Side-chain requirements of a minibinder for a bacterial Nudix hydrolase

The target was a Nudix hydrolase domain-containing protein from Pseudomonadota. Its binding site lay along a β-strand, the loop leading into it and the helix that follows, with a second loop nearby.

Target sequence: MSFKRPESALVVIYDHHRRVLLLQRLDDADFWQSVTGTMEGQETPYQTALREVKEETGIDILHEGYTLKDELKINHYPIRSAWRYRYAPEVTHNKEHVFSLEVPSEQLIRLTEHSAYLWLPAEQAVAKVWSDTNRQAILQLSQNW

Starting sequence of the 63-residue minibinder: DDDDDDVVEVDISDPAWFQENFPGYKLQAPGDDLADAILYLRSTDGDQYKVRNGSNKLYKVKQ

The two are predicted to dock like this:
């Protein structure tokens, strides 16, 4: 029996027109998000970000020659009570590493775990994302756009 | 010519039809902020389509 790692990666994906990719959760149509996922095994945050982008969007960052940028920011947030059983008893918070990825306009997205996606200008994406930490990552990234 | 095979006429206002073909996507009252957005959808068969908000035509995205 293995506990879930209390560390994840968040990847804000945007295109050359400064539009942000949001993915709609299959189980909740109101829940729009950037790519995110838990670190597995002995992964670094960077390795997790590469894997999750590939799994959720089909983009093979290294094969395409794109640059996955570490934003050098970490979100800390409490793990919801309903999900605490997945973690060791002493674990109370998740540590989320923030990355960004610029892709060409018209980048093909291949959905696997999500029902839909949109490319939105940053202001609209900030308004649409479900989670506060995702919203802040987009806002901080887009301040220089 | 070959592009004609990629168009699917739909009634995006018919929730029952839409739910059957796109069960992971649930229509909400469209926000005015999304009026010009292009929505990309995944069907139950794994195919992907695009639709401009307010349109009744789905275009299949290449496999």
């Amino acid at each position: 029996m293995s506990f879930k790692r209390p560390e994840s990666a968040l990847v804000v994906i945007y295109d050359h027109h400064r539009r942000v990719l949001l993915l709609q959760r299959l189980d909740d149509a109101d829940f729009w998000q950037s790519v995110t996922g838990t670190m597995e095994g002995q992964e670094t945050p960077y390795q997790t970000a590469l894997r999750e982008v590939k799994e959720e969007t089909g983009i093979d960052i290294l094969h395409e020659g794109y640059t996955l940028k570490d934003e050098l920011k970490i979100n800390h947030y409490p793990i919801r009570s309903a999900w605490r059983y997945r973690y060791a008893p002493e674990v109370t918070h998740n540590k989320e590493h923030v990355f960004s990825l610029e892709v060409p306009s018209e980048q093909l997205i291949r959905l696997t775990e999500h029902s839909a996606y949109l490319w939105l200008p940053a202001e609209q994406a900030v308004a649409k994302v479900w989670s506060d930490t995702n919203r802040q990552a987009i806002l901080q990234l887009s301040q220089n756009w | 010519d070959d592009d004609d095979d990629d168009v699917v006429e739909v009634d995006i206002s018919d929730p029952a039809w839409f739910q059957e073909n796109f069960p992971g996507y649930k229509l909400q009252a469209p926000g005015d902020d999304l009026a010009d957005a292009i929505l990309y959808l995944r069907s139950t068969d794994g195919d992907q389509y695009k639709v401009r908000n307010g349109s009744n035509k789905l275009y299949k995205v290449k496999q």

In the starting model, the binder's second strand paired with the target, Y40 and R42 forming backbone hydrogen bonds with target Y117 and S115. On one flank, binder L34 and L39 rested against target L120 and L118, respectively; on the other, binder Q48 reached the target loop around L111. Each design added swaps to the best sequence so far, called the reference. All structures and outcomes were computed by a prediction model, and none was measured experimentally.

The first swap, T44K, raised predicted affinity and was carried forward. Neither threonine nor lysine at this loop position kept a steady hold on the target, so the contacts did not explain the gain.

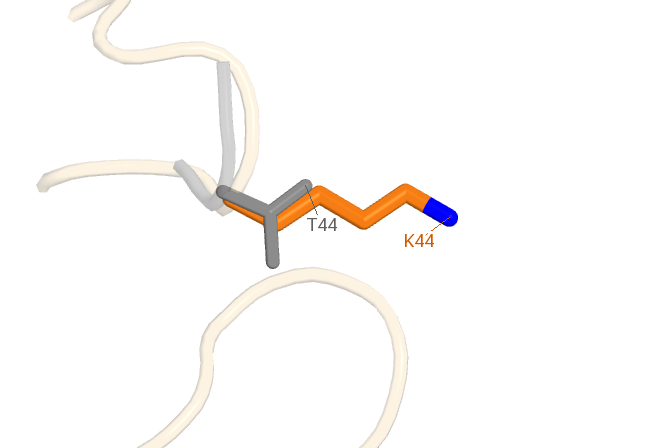
T44K, with no target residue near enough to draw; close-ups show old side chains in gray, new ones in orange and target residues in blue. Each close-up shows one of several predicted models, with close polar atoms joined by dashes; the text counts only contacts that most of the models share.

With A29Q, computed binding stayed about level and the reference was kept. This binder loop position made no lasting contact in either form, and the accompanying loss of packing between binder Q48 and target L111 carried no evident cost.

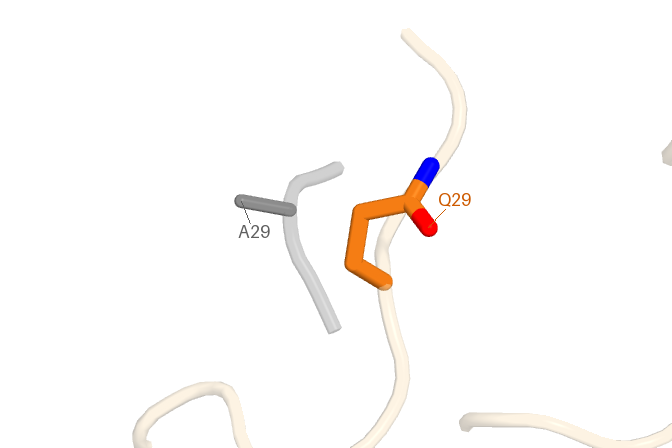
A29Q, with the old binder laid onto the new pose and no target residue within drawing range.

Together, A37L and Y40W were predicted to be severely damaging. Binder A37, in a loop, had grazed target L118 and L120, while Y40 had both paired with and lain against target Y117. The variant could not be placed with confidence. Both swaps added bulk that may have crowded the paired strands, but their effects were not separated.

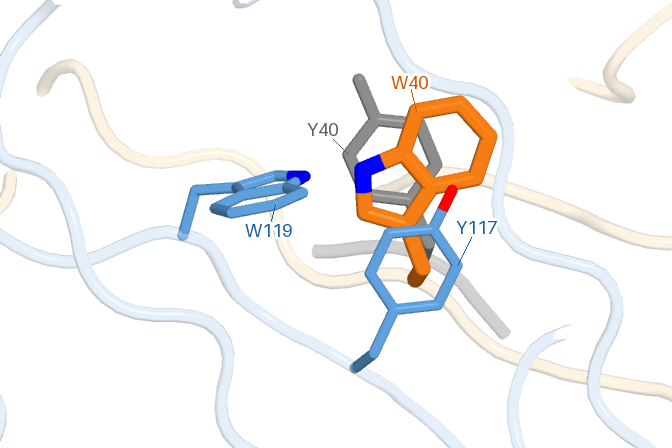
Y40W laid onto the earlier pose, beside target Y117 and W119.

Predicted affinity fell with Q48V, in the binder's third strand. Glutamine had hydrogen-bonded to the backbone of target I109 and L111 and packed against L111; valine only brushed target I109 and Y117. Binder L34 also shifted from target L120 to L118. The likeliest cause was the missing amide, since a hydrocarbon side chain cannot satisfy a loop's exposed backbone groups.

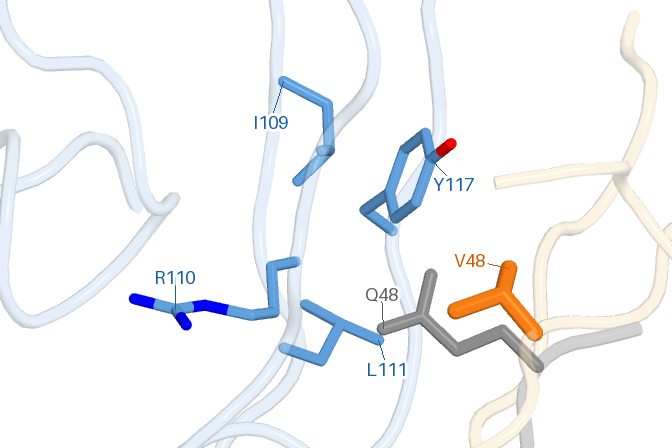
Q48V with target I109, R110, L111 and Y117.

The design combining L34E and L41N sent computed binding sharply down. Binder L34 had leaned on target L120 from a loop, and L41, on the second strand, had lightly touched target S115 and A116. No reliable complex emerged. Polar groups are costly to bury against a nonpolar surface, which could have counted against either swap.

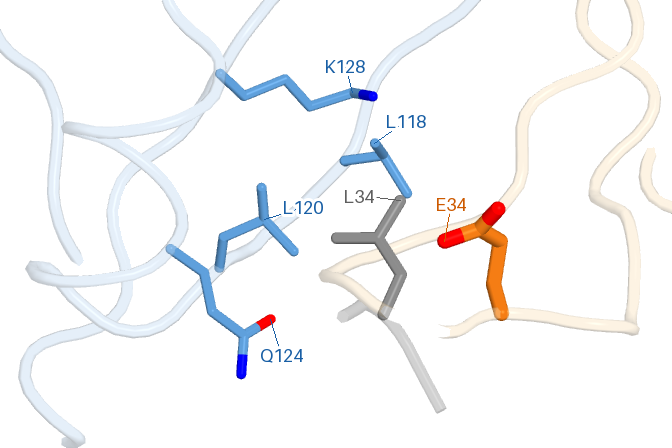
L34E laid onto the earlier pose, near target L118, L120, Q124 and K128.

I38S with L39I, both on the second strand, lowered predicted affinity steeply. Binder I38 had skimmed target Y117 and L118, and L39 had packed against L118; afterwards the binder's placement was uncertain. Serine removed nonpolar surface and isoleucine moved a branch nearer the backbone, and either might have spoiled the fit.

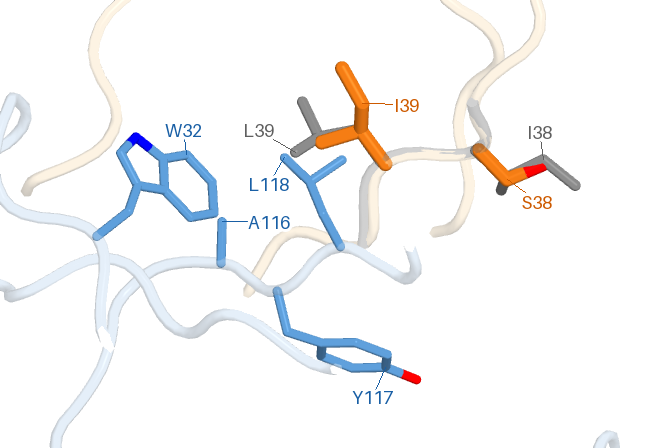
L39I and I38S with target W32, A116, Y117 and L118.

When D33I and R42A were introduced, computed binding dropped far below the reference, leaving no dependable pose. Binder D33, in a loop, had only grazed target Q124. R42, besides pairing with target S115, had lain against target L111 and hydrogen-bonded to its backbone. Losing arginine therefore seemed the likelier cause, although this design did not isolate it.

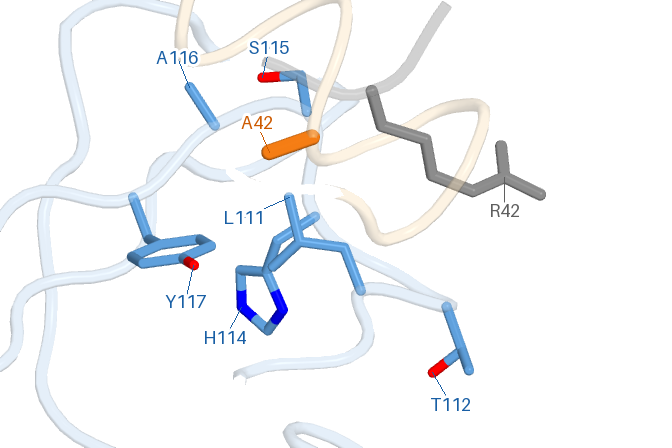
R42A laid onto the earlier pose, among target L111, T112, H114 and S115.

Y25V and V51A produced a large rise in predicted affinity, and both entered the reference. In its loop, tyrosine had made glancing contact with target Q24, S115 and A116, whereas valine settled against S115. New hydrogen bonds joined binder G24 to target S115 and binder Q28 to target K128. The smaller residue perhaps let the loop sit closer. Binder position 51, on the third strand, made no steady contact before or after, but could have contributed through the fold.

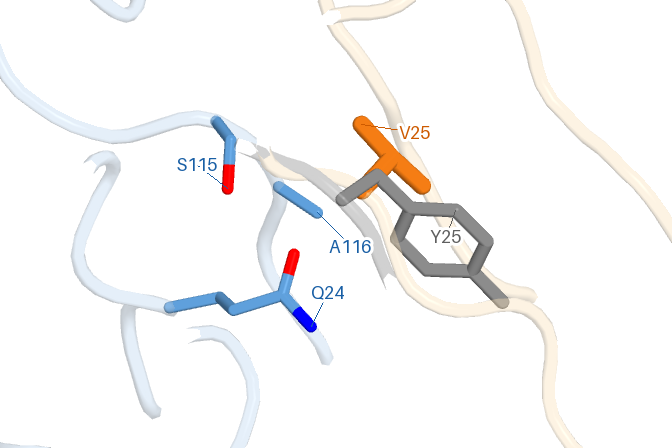
Y25V with target Q24, S115 and A116.

L34F was predicted to be tolerated, without displacing the reference. Phenylalanine kept leucine's packing against target L120 and K128 and added Q124, while binder Q28 lost its hydrogen bond to target K128. This patch apparently had room for a larger nonpolar group but offered no net reward for it.

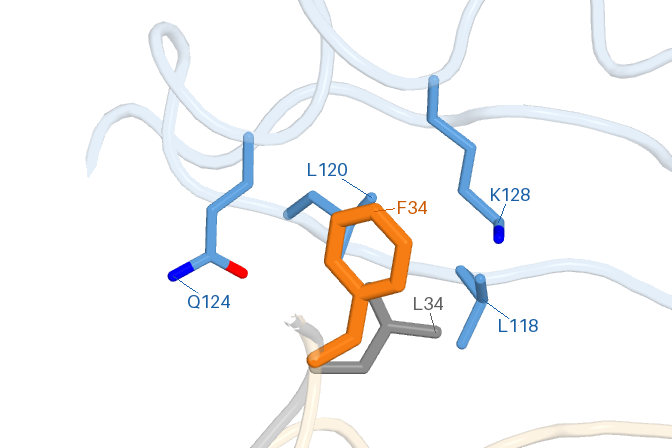
L34F with target L118, L120, Q124 and K128.

On its own, R42L cut predicted affinity drastically. Arginine had engaged target L111 and S115, and the leucine variant had no trustworthy placement. Leucine can supply nonpolar packing but, like alanine, lacks arginine's reach, charge and side-chain hydrogen-bond donors. This suggested that the bond to the backbone of target L111 mattered.

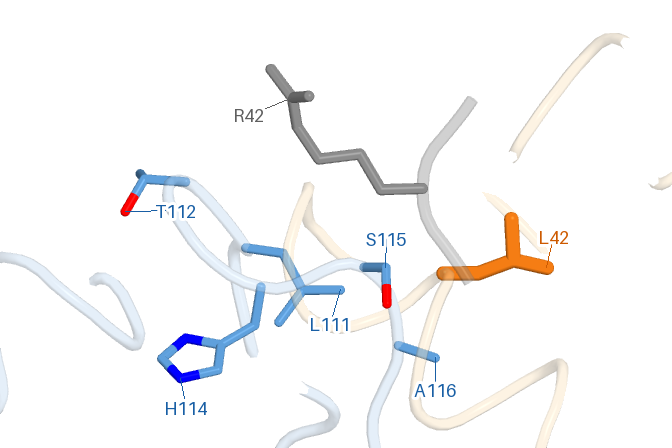
R42L laid onto the earlier pose, beside target L111, T112, H114 and S115.

Computed binding also went far down with G24Q and Y40F. Binder G24 had made a backbone hydrogen bond to target S115, and Y40 had sat against target Y117; the new complex was too uncertain to interpret. Glycine permits loop conformations that other residues resist, and phenylalanine lacks tyrosine's hydroxyl, so either swap could have been responsible.

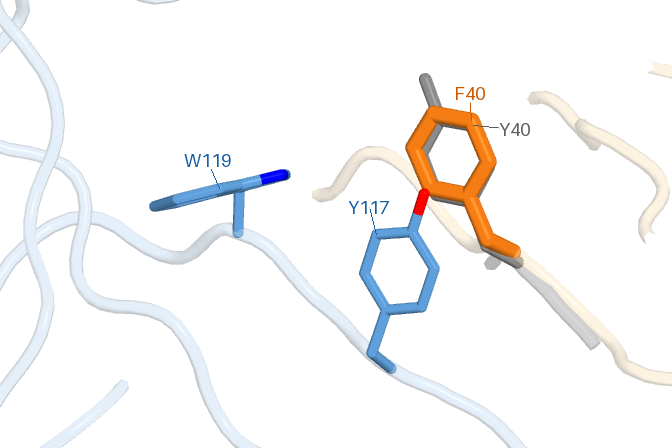
Y40F with target Y117 and W119.

The pair Q48N and V61A was predicted to be highly damaging and gave no convincing pose. Binder V61, in a loop, had scarcely met target L108, whereas Q48 had bonded to the backbone of target I109 and L111. Asparagine keeps the amide but is one carbon shorter, so it may have fallen short, though a role for V61A could not be excluded.

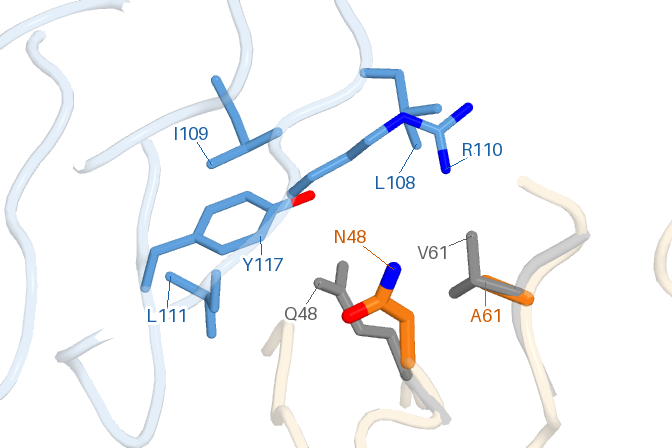
Q48N and V61A laid onto the earlier pose, near target L108, I109, L111 and Y117.

G24S with L39Y brought a large fall in predicted affinity. Serine retained the backbone bond to target S115 and added packing against target L26, while tyrosine reached target W32 as well as L118. Binder Q48 lost its packing against target L111, but the same loss had been harmless with A29Q. The contacts thus left the fall unexplained.

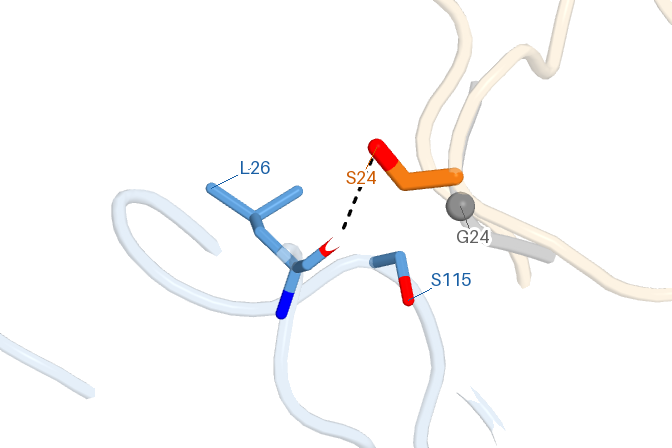
G24S with target L26 and S115.

After D33N and L34V, computed binding was essentially unchanged, and the reference stood. Asparagine gave up a backbone hydrogen bond to target Q124, and valine lost target K128 while keeping L120. As with phenylalanine, nonpolar contact with target L120 appeared to be enough here.

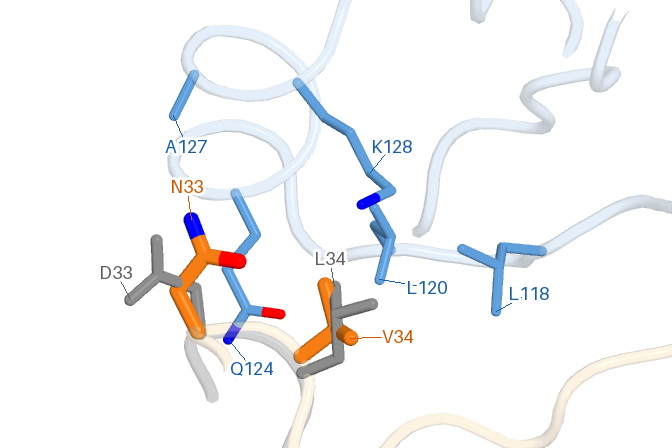
L34V and D33N with target L118, L120, Q124 and K128.

G31D and L41M were predicted to be advantageous, and this design became the reference. Binder position 31, in a loop, had no persistent contact either way. Methionine kept leucine's light touch on target S115 and A116 and extended it to L111. Elsewhere, binder L39 gained packing against target W32, and binder L34 released target K128. Flexible methionine may have helped the strand settle, but the gain could be assigned only to the pair.

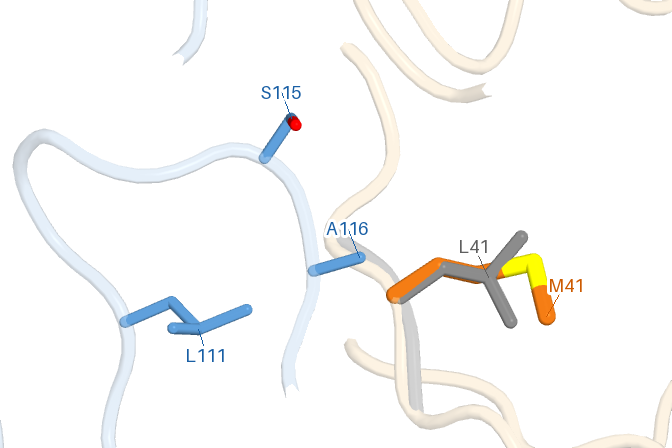
L41M with target L111, S115 and A116.

Predicted affinity held steady with A29Q and D32E, and neither swap was kept. Neither binder loop position engaged the target consistently, before or after, in keeping with the earlier neutral result for A29Q.

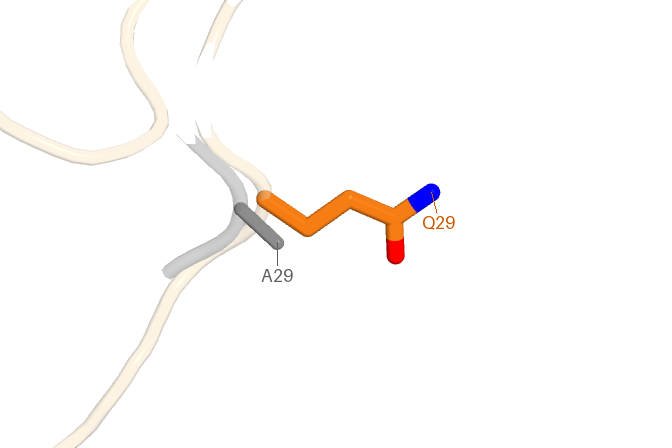
A29Q, with no target residue close enough to be shown.

With I38L and M41V, computed binding went down heavily. Leucine exchanged faint contact with target Y117 and L118 for packing and backbone pairing with target W119, and valine no longer reached target L111. Binder D36 picked up target R19 and P121, but binder L34 left target L120 and binder L39 left target W32. The interface seemed to have shifted, gaining contacts at the expense of more useful nonpolar packing.

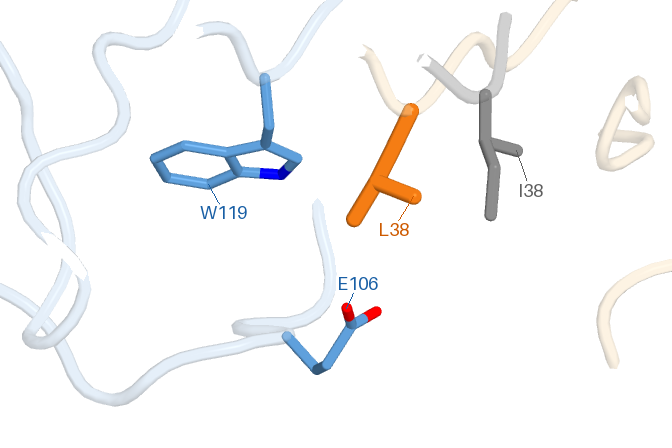
I38L with target E106 and W119.

The best design overall carried Y25V, G31D, L41M, T44K and V51A, and its predicted affinity was far above that of the start. Its confidently modelled interface also included a salt bridge between binder K26 and target D30.

Final sequence: DDDDDDVVEVDISDPAWFQENFPGVKLQAPDDDLADAILYMRSKDGDQYKARNGSNKLYKVKQ

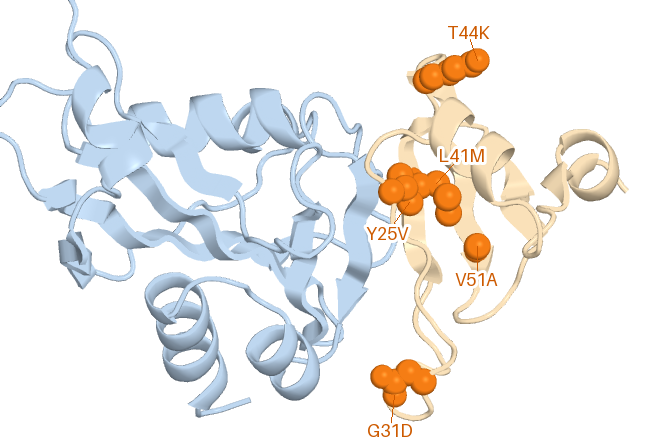
The whole final complex, with the target in pale blue, the binder in pale orange and side chains that differ from the start as orange spheres.

Overall, the predictions favored a binder whose strand paired with target Y117 and S115 through Y40 and R42, and whose long polar side chains, R42 and Q48, hydrogen-bonded to the backbone of the target loop around L111. They also favored leucine at binder position 39, against target W32, A116 and L118, and a nonpolar residue at 34 against target L120, where leucine, phenylalanine and valine all served. Valine at binder position 25 and methionine at 41 accompanied gains, though each arrived with a second swap, while lysine at 44 helped without a steady contact.

The predictions argued most directly against replacing binder R42 or Q48 with shorter nonpolar residues. Paired swaps gave less specific warnings against replacing binder G24, altering positions 38 to 40 even conservatively, or making 34 and 41 polar. Added contacts alone were a poor guide, since some designs that gained them fell far in predicted affinity.